How can a small antibody domain hold on to a helical surface where charged side chains lie right beside hydrophobic ones? Covering nonpolar groups usually helps, but taking water away from a charge is costly unless a polar partner replaces it. That is the problem posed by this site on a DNA-binding ferritin-like protein (Dps family) from Actinomycetes.

Target sequence: MSALIEKVVGDIGEKKRWQQYRARVRELPPGHRTAVEALERYLLRRGAITEGGVLVDLHEELVGTFEQAASRGTPIGEVVGADPVRFAEVLLGGYAAGEWIAGERQRLVAAFAAAQAQDGAAS

The binder is a nanobody that meets the target through its loops CDR1, CDR2 and CDR3.

Starting sequence: EVQLQASGGGLVQAGGSLRLSCAASRSIDFILLTGWYRQAPGKQRELVASINSRGYKNYPDSVKGRFAISRDNAENTVYLQMNSLKPEDTAVYYCNTIAGPYREFWGQGTQVTVSS

Predicted complex (target, then binder):
């Protein structure tokens, strides 16, 4: 288990689900497995998910998508398209993890609008 | 060519309920995310519910506990149950599906009006 996943996945049930996910990835055809491993690296280092159960849910969705593609003989390009980062961000967007950072982004923008108004009023 | 048809809007009194439907003209392979959005006059379009391929559901705090998204794969349809409706829920509601390889589908809007 990578150092990144060990920091987030804490309880024994989550660890068991993660090991099952890893086994599912190993059983993919080589091209599909390489794609999933690359996406996994991106998602883990993206750092948007801090809850172990949610992180495992995301990765189970990831591998399930590629298992479906493999079972149908679908090439990776017909699953992911030309932009694998955008594909990863869409997957991530289905989980609550992004709402916290979106809220903080909105808070920052609003704070700067207020600061600029105060600056203009003080002139 | 896939089309999404949103329906079920209407006029309802505060505290009432409505159920929206979003039917796809045929099945869509590799669905990544399906969601409901709304846009009130003078406001930006906002997400109100989403459901991913595993059935994981997500809601903003403004509707959590009042709205429920569900999916019927046999009918290629996604539903939004809206309970305890408030005048603030008045908006045009849109359904959206994102699928691989990077295909995005939008339904026509359906008006929901909640009178006080």
């Amino acid at each position: 288990m990578s150092a990144l996943i060990e920091k987030v996945v804490g309880d024994i049930g989550e660890k068991k689900r993660w090991q099952q996910y890893r086994a599912r990835v190993r059983e993919l055809p080589p091209g599909h497995r390489t794609a999933v491993e690359a996406l996994e690296r991106y998602l883990l280092r993206r750092g948007a998910i801090t809850e172990g159960g949610v992180l495992v849910d995301l990765h189970e969705e990831l591998v399930g998508t590629f298992e479906q593609a493999a079972s149908r003989g679908t090439p990776i390009g017909e699953v992911v398209g030309a932009d694998p980062v955008r594909f990863a961000e869409v997957l991530l967007g289905g989980y609550a993890a992004g709402e916290w950072i979106a809220g903080e982004r909105q808070r920052l923008v609003a704070a700067f609008a207020a600061a600029q108004a105060q600056d203009g009023a003080a002139s | 060519e896939v089309q999404l048809q949103a329906s079920g809007g209407g006029l309802v009194q505060a505290g009432g309920s409505l159920r929206l439907s979003c039917a796809a003209s045929r099945s869509i392979d590799f669905i990544l995310l399906t969601g409901w959005y709304r846009q009130a006059p003078g406001k930006q379009r906002e997400l109100v519910a989403s459901i991913n391929s595993r059935g994981y559901k997500n809601y903003p705090d403004s509707v959590k506990g009042r709205f429920a998204i569900s999916r019927d794969n046999a009918e290629n349809t996604v539903y939004l149950q809206m309970n305890s409706l408030k005048p603030e829920d008045t908006a045009v509601y849109y359904c959206n599906t994102i699928a691989g390889p990077y295909r995005e589908f939008w339904g026509q809007g359906t008006q929901v009006t909640v009178s006080s």

All structures and outcomes here are computed predictions, not measurements. Residues are numbered sequentially along each chain, without an antibody numbering scheme. Each mutant is made from, and compared with, the current lead, which is initially the starting design.

What does Tyr56Met do in CDR2?

Result: The calculation disfavors it. Binder Tyr56 rests against target Tyr95, while the mutant has no reliably predicted placement. A flexible chain may be a poor substitute for the aromatic ring.

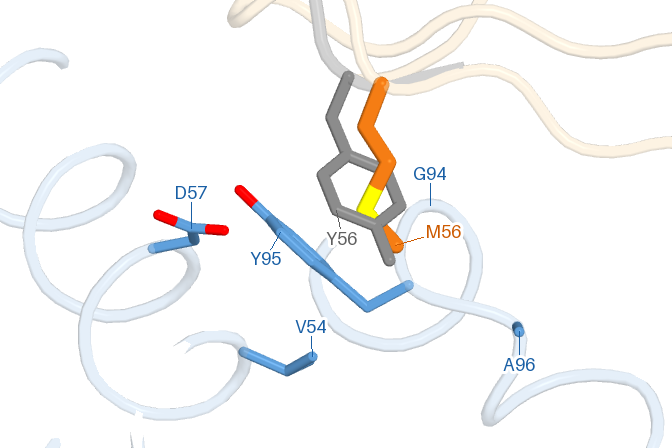
Tyr56Met, with the old side chain gray, the new one orange, and target residues including Asp57 and Tyr95 blue. In every panel, a dashed line is a polar contact in that particular model; the description keeps to bonds found in a majority of the models.

How does Asn52Phe, also in CDR2, fare?

Result: The modelled interaction gets much weaker. Binder Asn52 hydrogen-bonds to target Glu61 and Tyr95. The mutant's position is uncertain, but phenylalanine's side chain cannot make those bonds and may be too large.

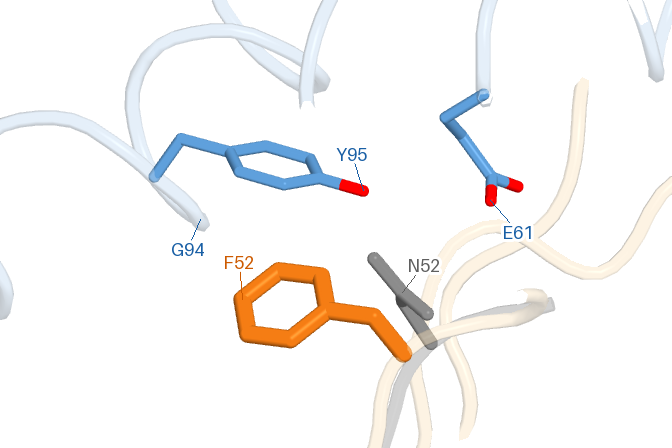
Asn52Phe beside target Glu61, Gly94 and Tyr95.

What about Asn52Glu at the same position?

Result: It is strongly disfavored by the calculation. No dependable pose emerges, but replacing an amide with a carboxylate removes a hydrogen-bond donor and plausibly repels target Glu61.

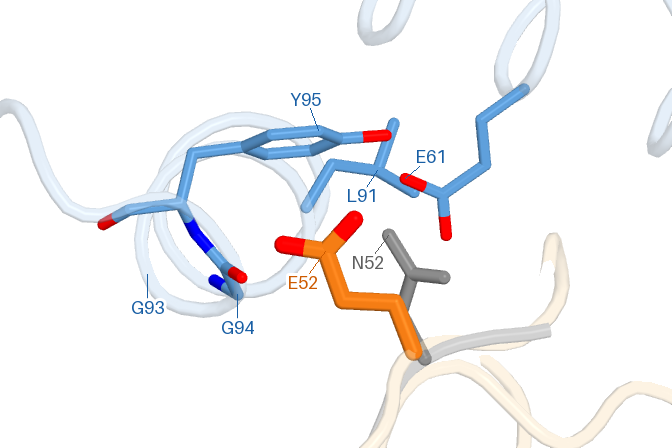
Asn52Glu, laid onto the current lead's pose, near target Glu61 and Tyr95.

What follows from Leu33His in CDR1?

Result: The modelled interaction weakens. Binder Leu33 lies against target Gly94, where a polar ring may fit less well, although the mutant cannot be placed with enough certainty to tell.

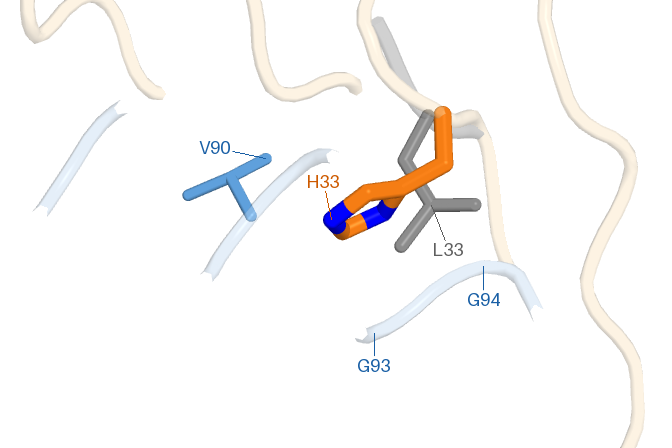
Leu33His, laid onto the current lead's pose, near target Val90, Gly93 and Gly94.

How does Pro101Ala in CDR3 compare?

Result: The calculation favors it, and it becomes the current lead. Alanine keeps proline's contact with target Glu78 and adds a backbone-to-backbone hydrogen bond with target Val79. Proline has no backbone NH and restricts the chain, so removing its ring probably permits this pairing.

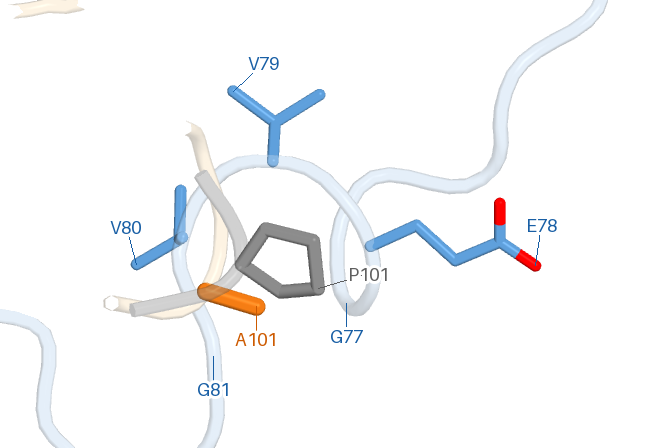
Pro101Ala alongside target Glu78, Val79 and Val80.

What does Gly100Ser do next door?

Result: This mutant is disfavored by the calculation. Glycine only grazes target Glu78 and Val79. Serine settles against that valine, and binder Asn58 gains contact with target Ala97, so the contacts do not explain the decline.

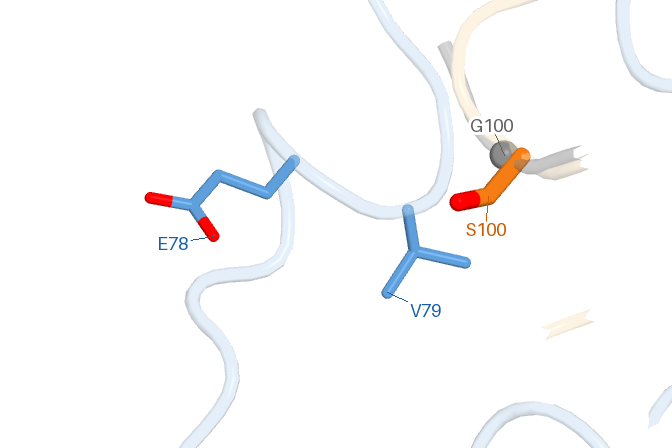
Gly100Ser with target Glu78 and Val79.

What is the effect of Ser53Pro in CDR2?

Result: The modelled interaction gets stronger, and the current lead is now Ser53Pro/Pro101Ala. Serine's hydrogen bond to target Glu61 gives way to packing by proline. Binder Asn52 also trades its hydrogen bonds to target Glu61 and Tyr95 for one to the target's Gly94 backbone, and nestles against Gly94 and Tyr95. Proline may steady the loop in a suitable shape.

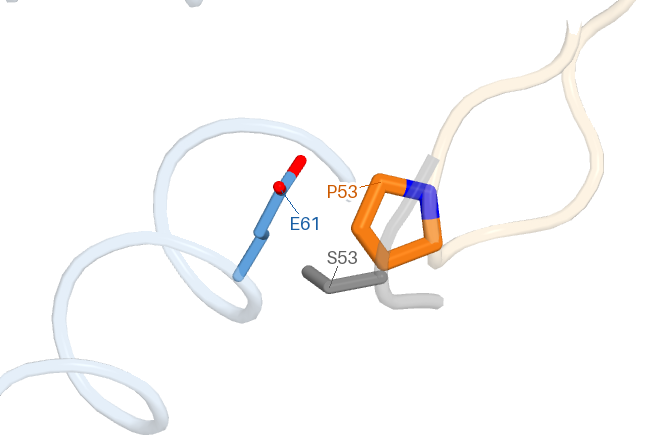
Ser53Pro next to target Glu61.

How does Phe30Leu in CDR1 fare?

Result: The calculation disfavors it. Binder Phe30 spans target Gln68, Ala69, Thr74 and Val79, whereas leucine reaches only Gln68 and Ala69. The reduced coverage is a likely cause, though binder Asn52 also loses its bond to target Gly94 and returns to Glu61.

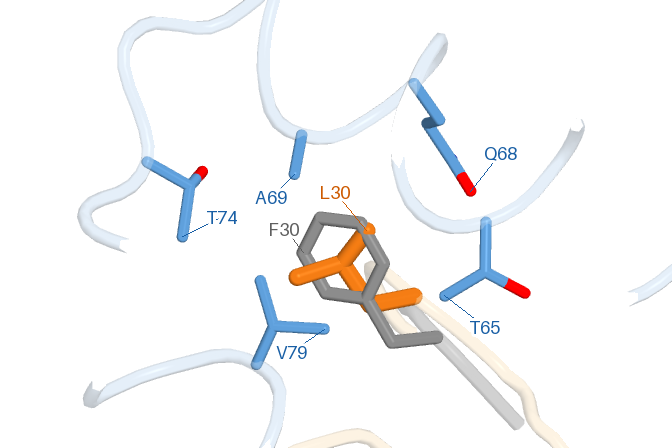
Phe30Leu among target Gln68, Ala69, Thr74 and Val79.

And what of Phe30His?

Result: The modelled interaction becomes far weaker. Histidine touches target Gln68 and Ala69 and hydrogen-bonds to the former, but loses target Thr74 and Val79. The new bond apparently cannot compensate for a smaller, more polar ring.

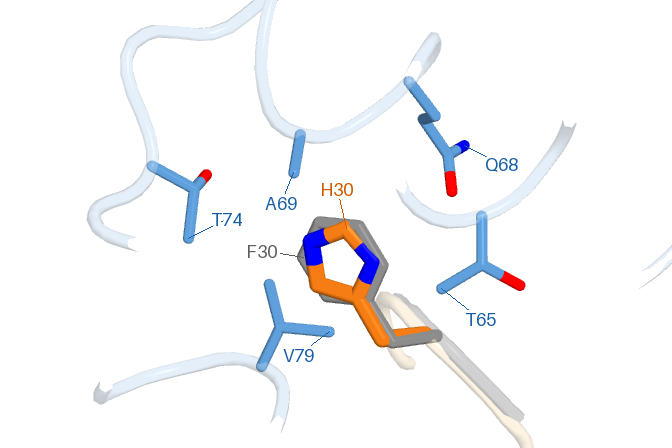
Phe30His among target Gln68, Ala69, Thr74 and Val79.

What happens with Lys57Thr in CDR2?

Result: The calculation is essentially indifferent, and the edit is not kept. Neither side chain makes a lasting contact with the target, which probably explains the tolerance.

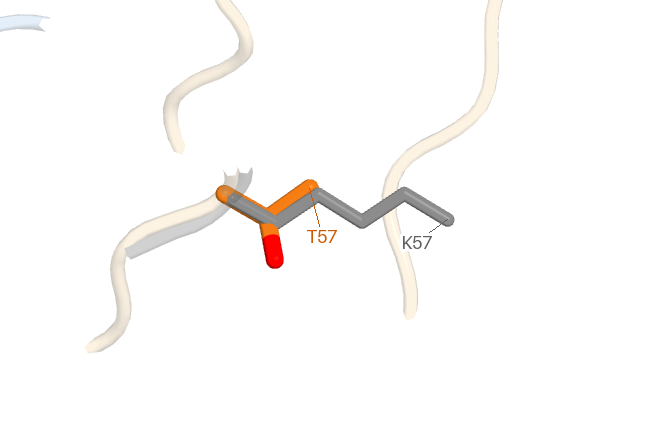
Lys57Thr, with no target residue near enough to draw.

How does Gly100Lys in CDR3 compare?

Result: The modelled interaction stays about the same, so glycine remains. Lysine forms a salt bridge with target Glu78 and leans on target Val79, while binder Ile98 and Tyr102 gain contacts too. The cost of ordering and desolvating lysine may cancel these gains.

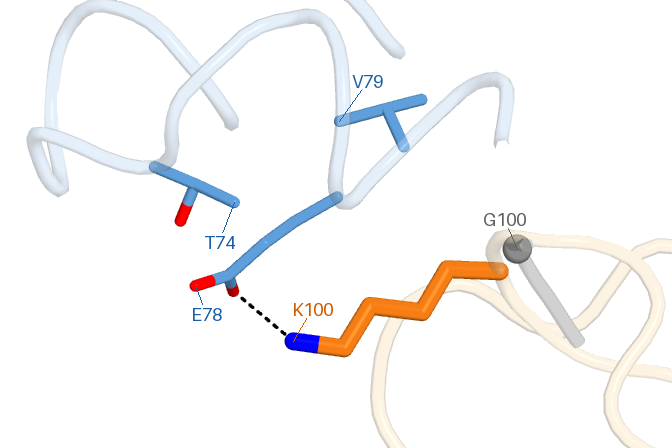
Gly100Lys with target Thr74, Glu78 and Val79.

What does Leu32His do in CDR1?

Result: It is disfavored by the calculation. Both side chains touch target Phe87 and Val90, and the mutant adds a salt bridge between binder Lys64 and target Glu99. The likely penalty is placing a polar ring against hydrophobic partners.

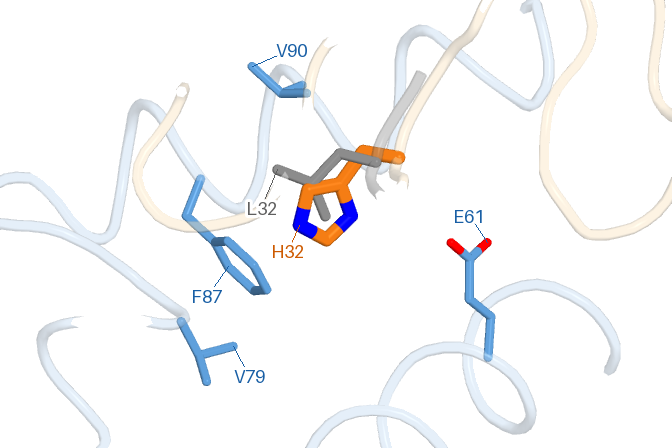
Leu32His near target Val79, Phe87 and Val90.

What comes of Tyr56Val in CDR2?

Result: The modelled interaction weakens sharply. In the current lead, binder Tyr56 lies against target Val54, Asp57 and Tyr95 and hydrogen-bonds to that aspartate. Valine loses the bond and the Val54 contact, and binder Asn52 lets go of target Gly94. A short, branched side chain seems unable to span this region.

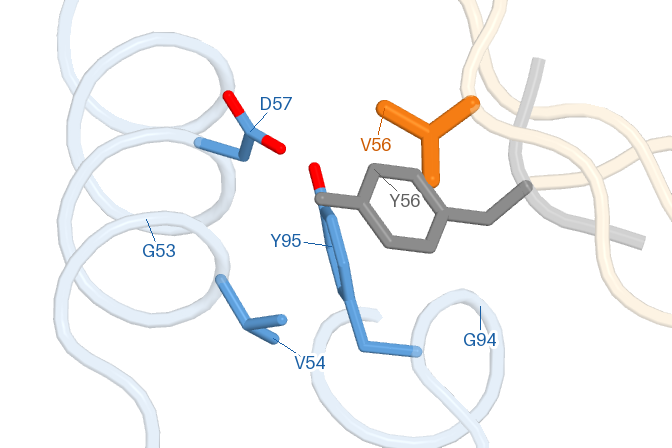
Tyr56Val facing target Val54, Asp57 and Tyr95.

How does Tyr56His fare?

Result: The calculation disfavors it. Histidine keeps only the contact with target Tyr95, while binder Arg54 loses its own contact there and binder Asn52 leaves target Gly94. A ring alone appears insufficient without tyrosine's reach and hydroxyl.

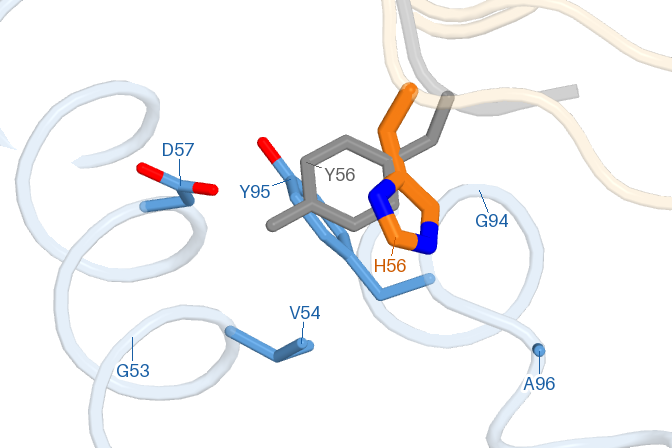
Tyr56His facing target Val54, Asp57 and Tyr95.

What is the effect of Ile31Thr in CDR1?

Result: The modelled interaction hardly changes, and the current lead stands. Either side chain merely brushes target Glu61, so polarity here seems to matter little.

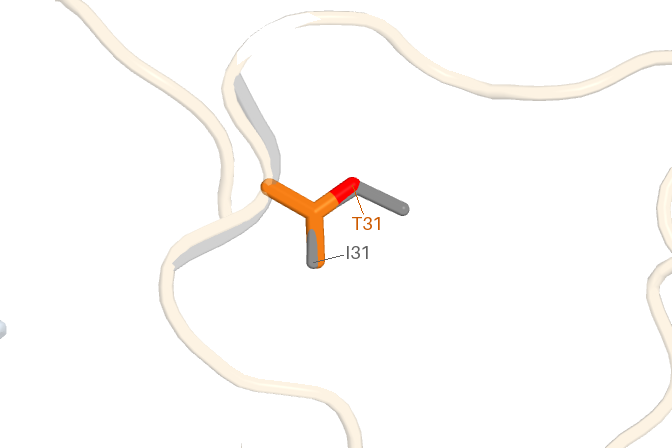
Ile31Thr, with no target residue within drawing distance.

What happens with Phe30Met in the same loop?

Result: The modelled interaction gets weaker. Methionine retains target Val79 but gives up Gln68, Ala69 and Thr74, and binder Tyr102 loses contact with target Phe87. As with leucine, being hydrophobic seems not to replace phenylalanine's broad, flat face.

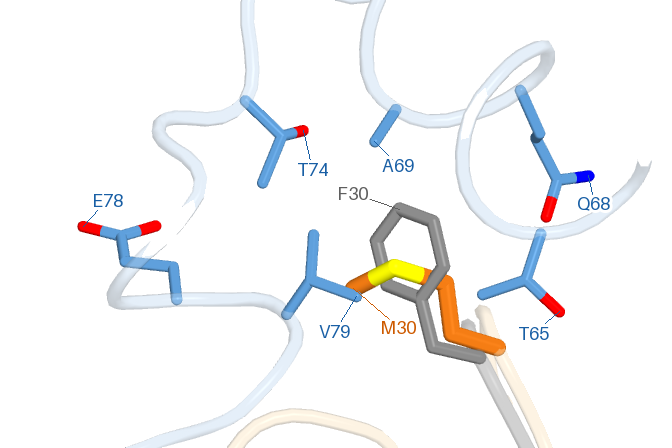
Phe30Met among target Gln68, Ala69, Thr74 and Val79.

How does Ala101Trp in CDR3 compare?

Result: The calculation strongly disfavors it. Tryptophan preserves the contact with target Glu78 and the backbone bond with target Val79. Elsewhere, binder Ile98 gains target Val90, but binder Phe30 loses target Val79 and binder Arg54 loses target Glu61. The bulky ring may shift how the nanobody sits.

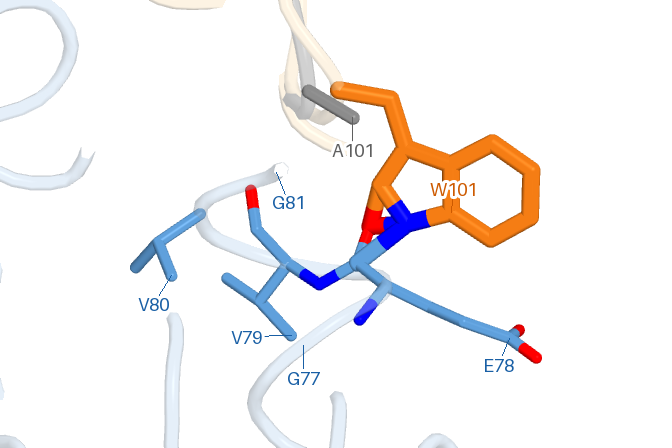
Ala101Trp alongside target Glu78, Val79 and Val80.

What does Tyr102Leu do in CDR3?

Result: The modelled interaction strengthens, making this mutant the current lead. Tyrosine hydrogen-bonds to the target backbone at Val80, Asp83 and Phe87. Leucine gives up those bonds, stays against target Arg86 and Phe87, and reaches target Val90, as does binder Ile98. Binder Ala101 adds a backbone bond with target Glu78, though binder Phe30 loses target Val79. A compact hydrophobic side chain may let the loop seat better.

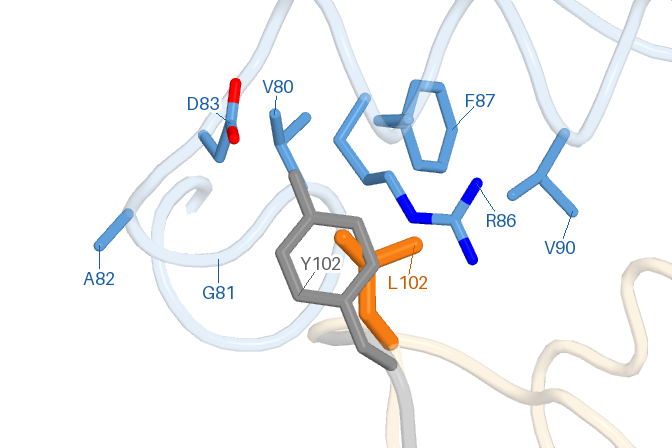
Tyr102Leu near target Asp83, Arg86, Phe87 and Val90.

The best design of the series is Ser53Pro/Pro101Ala/Tyr102Leu, which the calculation favors over the start by a large margin.

Final sequence: EVQLQASGGGLVQAGGSLRLSCAASRSIDFILLTGWYRQAPGKQRELVASINPRGYKNYPDSVKGRFAISRDNAENTVYLQMNSLKPEDTAVYYCNTIAGALREFWGQGTQVTVSS

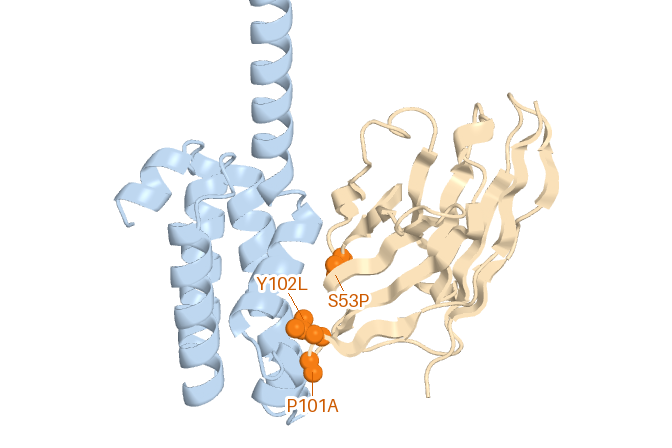
The whole final complex, with the target pale blue, the binder pale orange, and the Ser53Pro/Pro101Ala/Tyr102Leu side chains as orange spheres.

Against this target, the predictions favor hydrophobic side chains that fit closely, with polar partners alongside. Binder Leu32 and Leu102 cover target Phe87 and Val90, with binder Ile98 also on that valine. Binder Phe30 spreads its ring across target Thr65, Gln68, Ala69 and Thr74. At binder position 101, small alanine is preferred, its backbone pairing with target Glu78 and Val79.

In CDR2, the predictions favor a small neutral amide at 52, proline at 53, and tyrosine at 56, whose ring and hydroxyl suit target Val54, Asp57 and Tyr95. Salt bridges join binder Asp29 to target Arg72 and binder Arg54 to target Asp57 and Glu60, though no mutant tests their worth. Binder positions 31 and 57 tolerate threonine, and position 100 accepts lysine without benefit but fares worse with serine.

The predictions argue against histidine at binder positions 30, 32 and 33, a bulky or acidic residue at 52, smaller replacements for the aromatics at 30 and 56, and tryptophan at 101. An added hydrogen bond or salt bridge does not by itself make the modelled interaction stronger.